# Shaping an antibody interface against a LuxR family regulator

The target is a LuxR family transcriptional regulator from Bacteroidota, possibly just one domain of the full protein. The site is a largely helical surface that mixes hydrophobic and charged side chains, and the binder is an antibody Fv.

Target sequence: MLQNLSKRQREILQLISDGYTSKEIAALLNISNHTVLTHRKNLIEKFKVKNTAQLIKKAWSGILS

Starting design: VH: QVELVQSGAEVKKPGESLKISCKGSGYRSIYGLIGWVRQAPGKGLEWMGEIILLADEAEYSPSFQGQVTISADKSISTAYLQWSSLKASDTAMYYCARFTVLMVGLDYWGQGTLVTVSS VL: DIALTQPASVSGSPGQSITISCTGTSSDVELFKFLSWYQQHPGKAPKLMIYEVSERPSGVSNRFSGSKSGNTASLTISGLQAEDEADYYCSSIGSGRRKVVFGGGTKLTVL

Predicted starting complex, target first:
């Protein structure tokens, strides 16, 4: 699982899990909100889930397996 | 900033129960993984097990399965480590630490809780 | 499960470079890409010094560097200083029931 994530993808996933909004992540990383939304969508697709809540649950449940 | 604050040092007798705590602050989420690390006096670091706060289910290293209970109260961002009956060999420093997917490692550590079990 | 082997001790003089090794007993190279190093001073919690083999967290001196070759990782400390005297642990993600694995630790003495 971790081997299939880029460093930027891991960074976004961590900030999402910490409860930051897409706008806050954009400000923290100095990138556009659209770019953050694209990363979020790509993570949702990669983990084969439907939404952010499912992403967090699935990612963390499998992170050390 | 992120901070893990552990409960204070304990001096106990064999057979007594104990529950120590690790409270996180400085980040917004109740999601994530908190692990417990044991260090016996003069010895190395041992991974005891972990809890994913969202899942509310702990997993244990083989040496610690059935020896301790790891639990959490996600409403107050707190993880716990508990013994039902302490032994002298439980004398050690106990750390909690946060796992981060960014670094794939333990980026924040609690200050440690010294548990002394006198025979 | 993977096991991580470190020398019990190493020593060096101020200003020298020293290297601490960490050897895995498994051929699972995929897990070894996430090798990390922790520094622990007496009575203090460990501190993450290196992650993902060679990356430094913010605030860690560039005197600390990491590398690997095969299943052996190395922590190199250049310009050795008295405050570098500590215990150093390597760590990796485990493949079995033990999800995080630590090496046995190396005591660095600065002479």
């Amino acid at each position: 699982m971790l081997q299939n994530l880029s460093k930027r993808q891991r960074e976004i996933l961590q900030l999402i899990s910490d409860g930051y909004t897409s706008k806050e992540i954009a400000a923290l990383l100095n990138i556009s909100n659209h770019t953050v939304l694209t990363h979020r969508k790509n993570l949702i697709e990669k983990f084969k889930v439907k939404n952010t809540a499912q992403l967090i649950k699935k990612a963390w449940s499998g992170i050390l397996s | 900033q992120v901070e893990l604050v552990q409960s204070g040092a304990e001096v106990k007798k064999p057979g007594e129960s104990l529950k120590i705590s690790c409270k996180g602050s400085g980040y917004r989420s109740i999601y994530g993984l908190i692990g417990w690390v044991r260090q016996a006096p003069g010895k190395g670091l041992e991974w005891m097990g972990e809890i994913i706060l969202l899942a509310d289910e702990a997993e244990y290293s083989p040496s610690f399965q059935g020896q301790v209970t790891i639990s959490a109260d996600k409403s107050i961002s707190t993880a716990y480590l508990q013994w039902s009956s302490l032994k002298a060999s439980d004398t050690a420093m106990y750390y909690c630490a946060r796992f981060t997917v960014l670094m794939v490692g333990l980026d924040y550590w609690g200050q440690g809780t010294l548990v002394t079990v006198s025979s | 499960d993977i096991a991580l082997t470190q020398p019990a001790s190493v020593s060096g003089s101020p200003g020298q470079s020293i290297t601490i090794s960490c050897t895995g007993t498994s051929s699972d190279v995929e897990l070894f890409k996430f090798l990390s190093w922790y520094q622990q001073h007496p009575g203090k919690a460990p501190k993450l010094m290196i992650y993902e083999v060679s990356e430094r967290p913010s605030g860690v001196s560039n005197r600390f560097s990491g590398s690997k070759s095969g299943n052996t990782a190395s922590l190199t400390i250049s310009g050795l200083q008295a405050e570098d005297e500590a215990d150093y642990y390597c760590s990796s993600i485990g493949s079995g029931r033990r999800k995080v694995v630590f090496g046995g630790g190396t005591k660095l003495t600065v002479l």

Every structure and outcome here comes from computation, and none has been measured. The prefixes H: and L: mark the antibody's heavy and light chains, while target residues have no prefix. Numbering is sequential along each chain. Each variant is made from, and compared with, the best design so far, called the parent.

## CDR-H3 and the neighboring loops

What happens with H:threonine 100 to arginine, H:valine 101 to leucine and L:lysine 99 to arginine? The threonine hydrogen bonds to Gln14, the valine nestles among Leu2, Leu13, Gln14, Trp60 and Ile63, and the lysine touches Leu64.

Result: The combination is predicted to be neutral, so the parent stays. In a shifted pose, H:Arg100 forms a salt bridge with Asp18, and H:Leu101 meets Leu13, Ser17, Ala59 and Trp60. H:Arg98 loses its own bridge to Asp18 and L:Arg99 finds no partner, so gains and losses may cancel.

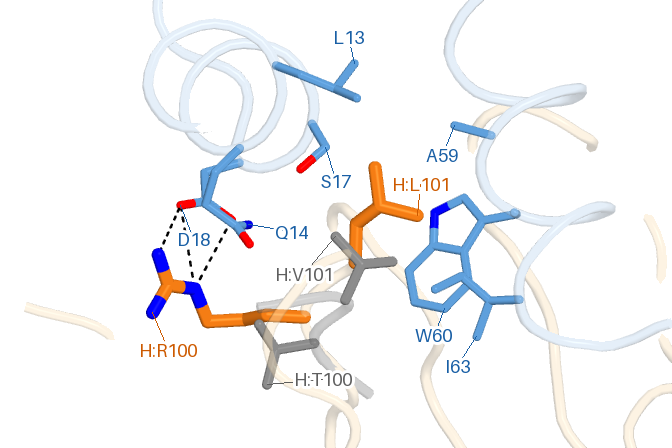
H:valine 101 to leucine and H:threonine 100 to arginine near Gln14, Asp18 and Trp60, with old side chains gray, new ones orange and target residues blue. These views use one predicted model apiece and draw its polar contacts as dashes; a bond that most other predictions lack is treated as absent in the text.

How do H:glycine 32 to valine, L:phenylalanine 34 to valine and L:glutamate 55 to aspartate fare? The glycine grazes Trp60, the phenylalanine lies against Leu2 and Gln3, and the glutamate pairs with Lys7.

Result: Computed binding goes down, and no reliable pose emerges. The two shortened light-chain side chains may no longer reach their partners.

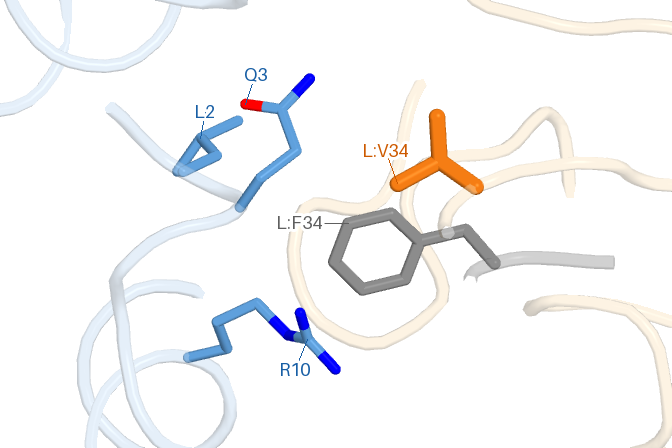
L:phenylalanine 34 to valine, with Leu2, Gln3 and Arg10.

What about H:leucine 33 to valine, H:phenylalanine 99 to histidine and L:phenylalanine 34 to tyrosine? H:Leu33 touches Trp60 and Leu64, H:Phe99 covers Ile63 and Leu64, and L:Phe34 meets Leu2 and Gln3.

Result: This variant is a poorer predicted binder. The pose moves, placing L:Tyr34 against Gln3, Ile63 and Leu64. H:Val33 keeps only Trp60, which H:His99 merely brushes, so thinner hydrophobic packing by the heavy chain is a plausible cause.

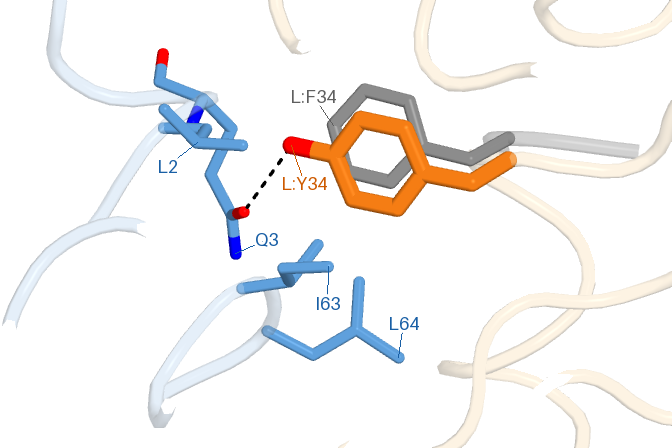
L:phenylalanine 34 to tyrosine, with Leu2, Gln3, Ile63 and Leu64.

What if H:phenylalanine 99 to arginine accompanies H:threonine 100 to arginine and H:valine 101 to leucine? In the parent, the phenylalanine covers Ile63 and Leu64, the threonine bonds to Gln14, and the valine's neighbors include Leu13 and Trp60.

Result: The calculation favors this variant, which becomes the parent. The pose shifts, with H:Arg100 again taking over Asp18 and H:Leu101 settling against Leu13, Ser17, Ala59 and Trp60. H:Glu50 gains a hydrogen bond to Trp60, and H:Glu59 also reaches that residue. H:Arg99 hardly touches the target, so any contribution from it is probably indirect.

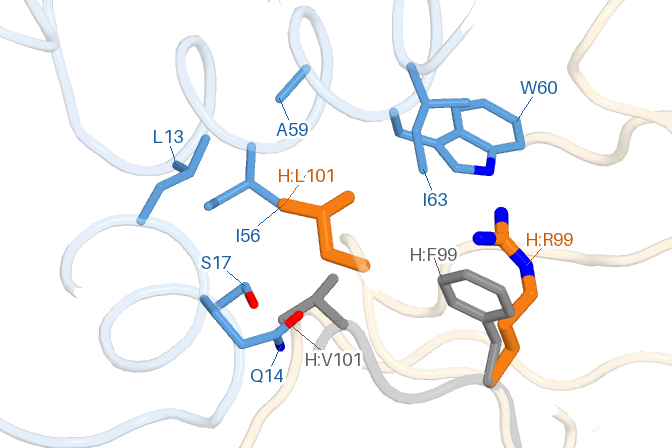
H:valine 101 to leucine and H:phenylalanine 99 to arginine, with Leu13, Ser17, Trp60 and Ile63.

What follows from H:tyrosine 31 to leucine, H:alanine 55 to glycine and H:leucine 102 to valine? The tyrosine now spans Ser17, Thr52, Ala53 and Ile56, the alanine touches Lys57, and the leucine lies along Arg10, Leu13 and Gln14.

Result: The mutations are predicted to weaken binding greatly, and the complex cannot be modelled with confidence. All three shrink a contacting side chain, which may strip packing from three loops at once.

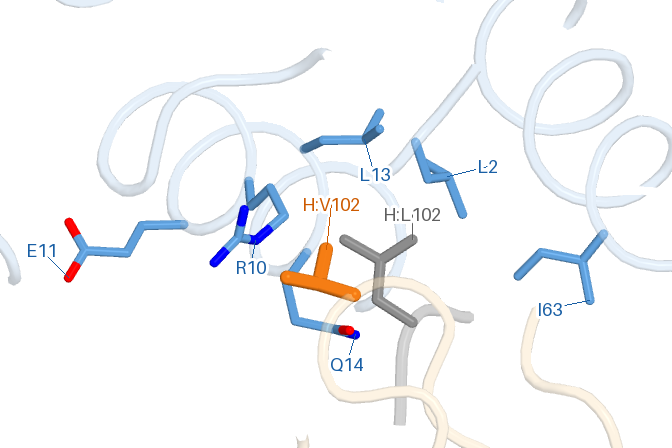
H:leucine 102 to valine, with Arg10, Leu13 and Gln14.

How does the interface respond to H:glutamate 50 to aspartate, H:leucine 101 to isoleucine and L:glutamate 30 to arginine? H:Glu50 hydrogen bonds to Trp60, H:Leu101 contacts Leu13, Ser17, Ala59 and Trp60, and L:Glu30 has no consistent target partner.

Result: The set is predicted to be deleterious. H:Asp50 loses the hydrogen bond, probably because it is one carbon shorter, while H:Ile101 trades Leu13 for Ile63. H:Glu59 also lets go of Trp60, and L:Arg30 adds no lasting contact.

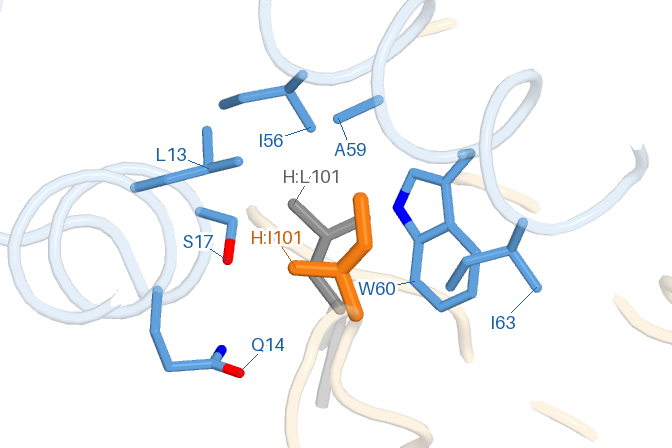
H:leucine 101 to isoleucine, with Leu13, Ser17, Trp60 and Ile63.

What do H:tyrosine 31 to proline, H:leucine 33 to isoleucine and H:leucine 101 to lysine do? The tyrosine covers the patch around Ser17 and Ile56, and both leucines rest on Trp60.

Result: Computed binding goes down sharply, with no dependable pose. Lysine would bring a charge into a mostly nonpolar niche and proline could distort CDR-H1, though neither effect is isolated here.

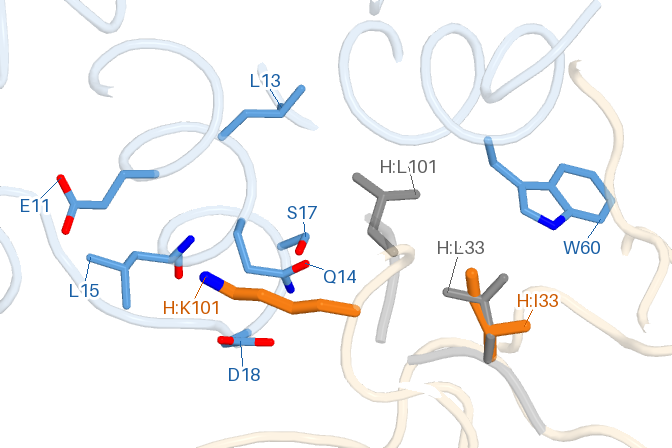
H:leucine 101 to lysine and H:leucine 33 to isoleucine, with Leu13, Ser17 and Trp60.

Where do H:glutamate 57 to aspartate, H:arginine 100 to proline and H:leucine 101 to alanine lead? The glutamate forms a salt bridge with Lys57 and the arginine with Asp18, while the leucine sits by Leu13 and Trp60.

Result: This is a far poorer predicted binder, and its placement is uncertain. Proline cannot form the Asp18 bridge, and alanine probably leaves much of the leucine's space empty.

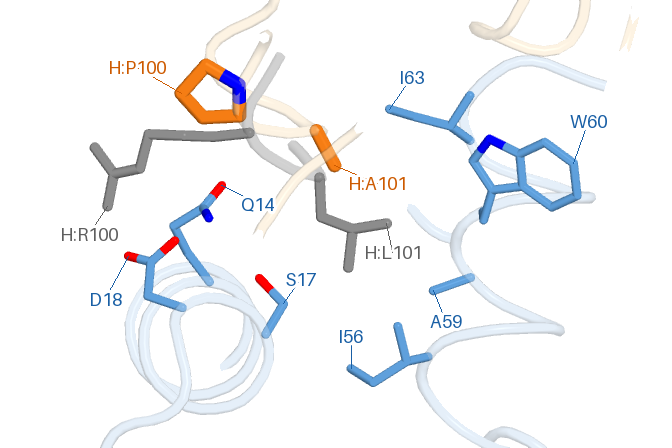
H:leucine 101 to alanine and H:arginine 100 to proline, with Gln14, Asp18 and Trp60.

## The heavy-chain loops along the target helices

What comes of H:alanine 55 to isoleucine and L:phenylalanine 32 to tyrosine? The alanine touches only Lys57, and the phenylalanine makes no regular contact with the target.

Result: The pair is predicted to strengthen binding, and both mutations are carried forward. H:Ile55 reaches Ala53 and Ile56 as well as Lys57, and H:Ile30 picks up Gly19. Since L:Tyr32 remains unengaged, the larger hydrophobic side chain against the helix is the likelier explanation.

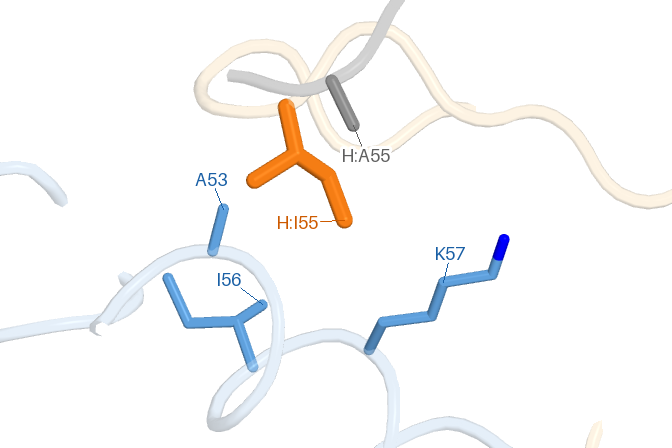
H:alanine 55 to isoleucine, with Ala53, Ile56 and Lys57.

How about H:glycine 32 to histidine, H:leucine 101 to glutamate and H:leucine 102 to glutamine? The glycine skims Ser17 and Asp18. H:Leu101 touches Ser17 and Trp60, H:Leu102 touches Leu2, Arg10, Leu13 and Gln14, and both make backbone hydrogen bonds to Gln14.

Result: The variant is strongly disfavored by the calculation and has no convincing pose. Polar replacements for the leucines would likely pay to shed water while giving up hydrophobic packing.

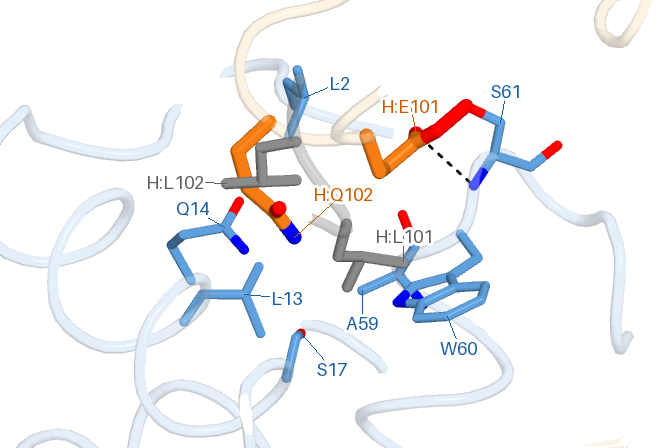
H:leucine 101 to glutamate and H:leucine 102 to glutamine, with Leu2, Leu13, Gln14 and Trp60.

What is the effect of H:isoleucine 30 to serine, H:tyrosine 31 to valine and L:lysine 99 to arginine? In this parent, the isoleucine contacts Gly19, the tyrosine only grazes Asp18, and the lysine has no stable target partner.

Result: Computed binding goes up, and this variant takes over as parent. H:Ser30 meets Tyr20, while H:Val31 and L:Arg99 engage no more than their predecessors. Other contacts appear nearby: H:Tyr27 with Leu28, H:Leu54 with Ile16, and added packing of H:Arg28 against Glu24. The smaller residues may let CDR-H1 settle more closely onto the target.

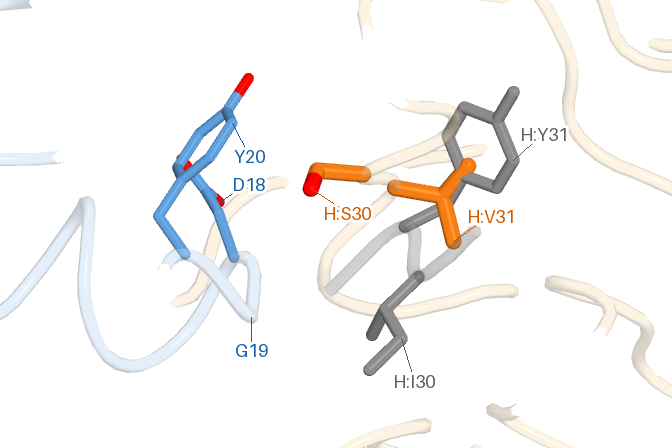
H:isoleucine 30 to serine and H:tyrosine 31 to valine, with Asp18, Gly19 and Tyr20.

## Around Trp60 and the Tyr20 loop

What happens with H:glycine 32 to serine, H:glutamate 57 to alanine and H:alanine 58 to threonine? The glutamate pairs with Lys57 and leans on Trp60. The glycine lightly touches Ser17 and Asp18, as the alanine does Trp60.

Result: These mutations are predicted to be highly deleterious. H:Ala57 retains Trp60 but loses the salt bridge, and the other two new residues stay marginal. CDR-H1 also sheds packing against Tyr20, Glu24 and Leu28, so the damage may come from both loops.

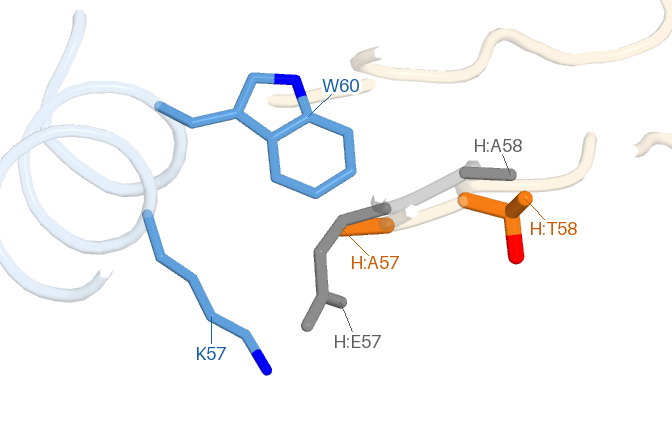
H:glutamate 57 to alanine and H:alanine 58 to threonine, with Lys57 and Trp60.

How do H:isoleucine 52 to leucine, H:leucine 54 to isoleucine and H:arginine 99 to histidine compare? H:Ile52 rests on Ile56 and Trp60, H:Leu54 touches Ile16, and H:Arg99 brushes Trp60 and Ile63.

Result: The calculation disfavors them. H:Leu52 keeps the same partners, H:Ile54 moves to Ile56, and H:His99 has no lasting contact. H:Ile55 loses Ile56 and CDR-H1 loses packing against Glu24 and Leu28, suggesting that modest changes in shape can disturb neighbors.

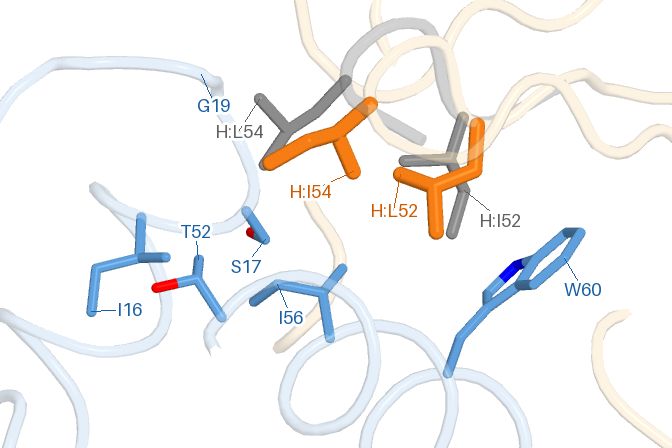
H:isoleucine 52 to leucine and H:leucine 54 to isoleucine, with Ile16, Ile56 and Trp60.

What about H:arginine 28 to asparagine, H:isoleucine 52 to tryptophan and L:phenylalanine 34 to valine? The arginine lies on Tyr20 and pairs with Glu24, the isoleucine contacts Ile56 and Trp60, and the phenylalanine now covers Ile63 and Leu64.

Result: The variant is a much poorer predicted binder. H:Trp52 adds Ser17 and H:Asn28 hydrogen bonds to the Asp18 backbone, but the Glu24 salt bridge disappears and L:Val34 reaches only Leu64. Those losses at the rim probably outweigh the gains.

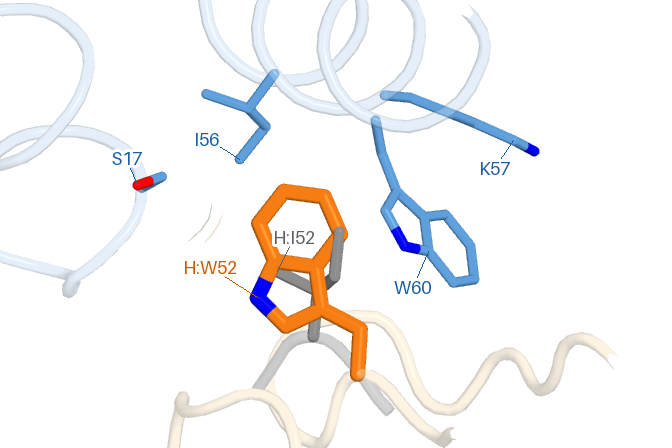
H:isoleucine 52 to tryptophan, with Ser17, Ile56, Lys57 and Trp60.

What if H:valine 31 to tyrosine restores the original ring, alongside H:glycine 32 to serine and L:leucine 35 to valine? Both heavy-chain residues graze Asp18, the glycine also skims Ser17, and the leucine has no regular target contact.

Result: Computed binding goes down. H:Tyr31 contacts Ser17, Thr52, Ala53 and Ile56 and forms a backbone hydrogen bond with Ser17. Yet its loop loses packing against Tyr20, Glu24 and Leu28, which may be worth more than the tyrosine's new contacts.

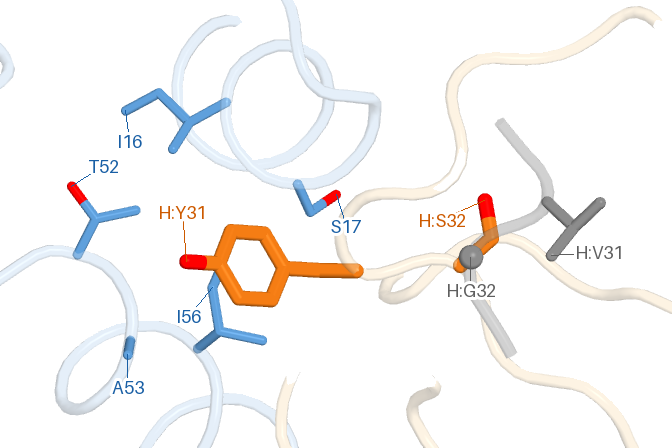
H:valine 31 to tyrosine and H:glycine 32 to serine, with Ser17, Thr52, Ala53 and Ile56.

What follows from H:arginine 28 to asparagine, H:arginine 99 to tryptophan and H:arginine 100 to methionine? H:Arg28 and H:Arg100 bridge to Glu24 and Asp18 respectively, while H:Arg99 only skims Trp60 and Ile63.

Result: The set is predicted to weaken binding severely, and no trustworthy pose is found. Removing the positive partners of two acidic target residues is a likely cause, although the bulky tryptophan could contribute.

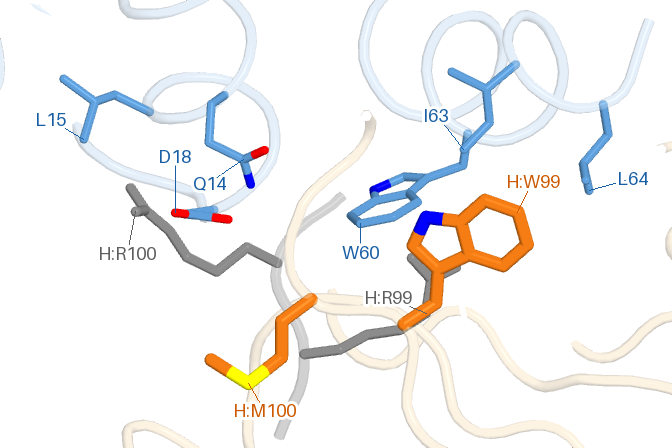
H:arginine 100 to methionine and H:arginine 99 to tryptophan, with Gln14, Asp18, Trp60 and Ile63.

How does H:valine 31 to tyrosine behave with H:valine 104 to leucine? The two valines make only glancing contacts, with Asp18 and Ile63 respectively.

Result: The pair is heavily disfavored by the calculation. H:Tyr31 meets Ser17, Gly19 and Ile56 and makes a backbone hydrogen bond to Trp60, while H:Leu104 finds no steady partner. The pose shifts, breaking the bridge from H:Arg28 to Glu24 and the contact of H:Tyr27 with Leu28. The added bulk may push the antibody out of register.

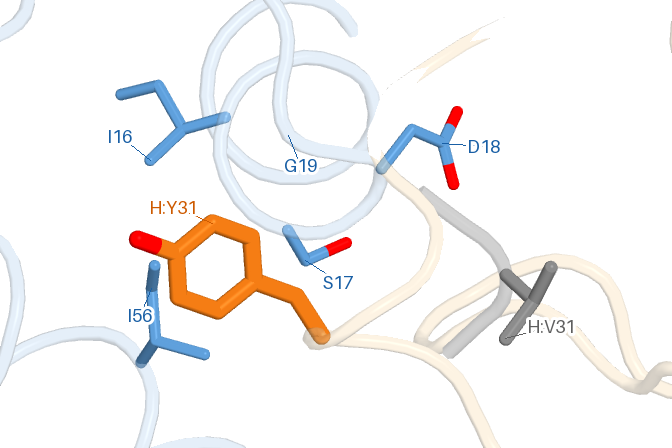
H:valine 31 to tyrosine, with Ser17, Gly19 and Ile56.

## The interface as a whole

The best design is the parent that introduced H:Ser30 and H:Val31, a far better predicted binder than the start, with a confidently modelled interface. It also carries H:Ile55, H:Arg99, H:Arg100, H:Leu101, L:Tyr32 and L:Arg99.

Final design: VH: QVELVQSGAEVKKPGESLKISCKGSGYRSSVGLIGWVRQAPGKGLEWMGEIILLIDEAEYSPSFQGQVTISADKSISTAYLQWSSLKASDTAMYYCARRRLLMVGLDYWGQGTLVTVSS VL: DIALTQPASVSGSPGQSITISCTGTSSDVELYKFLSWYQQHPGKAPKLMIYEVSERPSGVSNRFSGSKSGNTASLTISGLQAEDEADYYCSSIGSGRRRVVFGGGTKLTVL

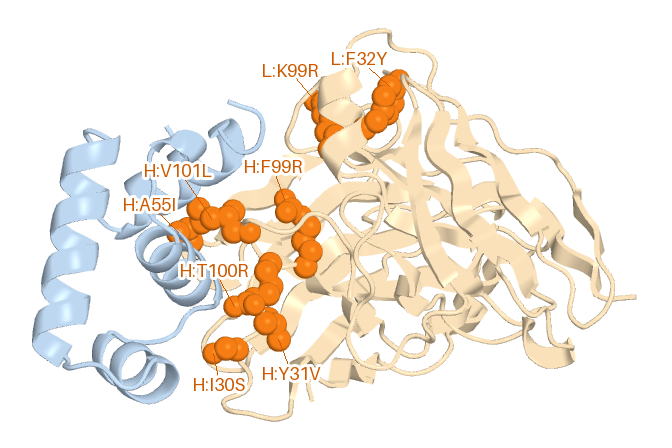
The whole final complex, with the target pale blue, the binder pale orange and side chains that differ from the start as orange spheres.

The predictions favor an aliphatic center. H:Leu33, H:Ile52 and H:Leu101 gather around Trp60, H:Leu102 covers Leu2 and Leu13, and H:Ile55 lies along Ala53, Ile56 and Lys57. To one side, the aromatic L:Phe34 covers Ile63 and Leu64.

Around that center, they favor long charged side chains: H:Arg28 for Glu24, H:Arg100 for Asp18, H:Glu57 for Lys57, and H:Glu50 for a hydrogen bond to Trp60. In CDR-H1, they favor the compact run of H:Ser30, H:Val31 and H:Gly32, which accompanies packing against Tyr20, Glu24 and Leu28.

The calculation disfavors variants that shrink the CDR-H3 leucines or make them polar, remove the salt bridges, or replace H:Gly32. Because the mutations come in groups, each single-position preference is an inference. Across them, the predictions favor keeping a whole loop seated over giving one large residue more contacts.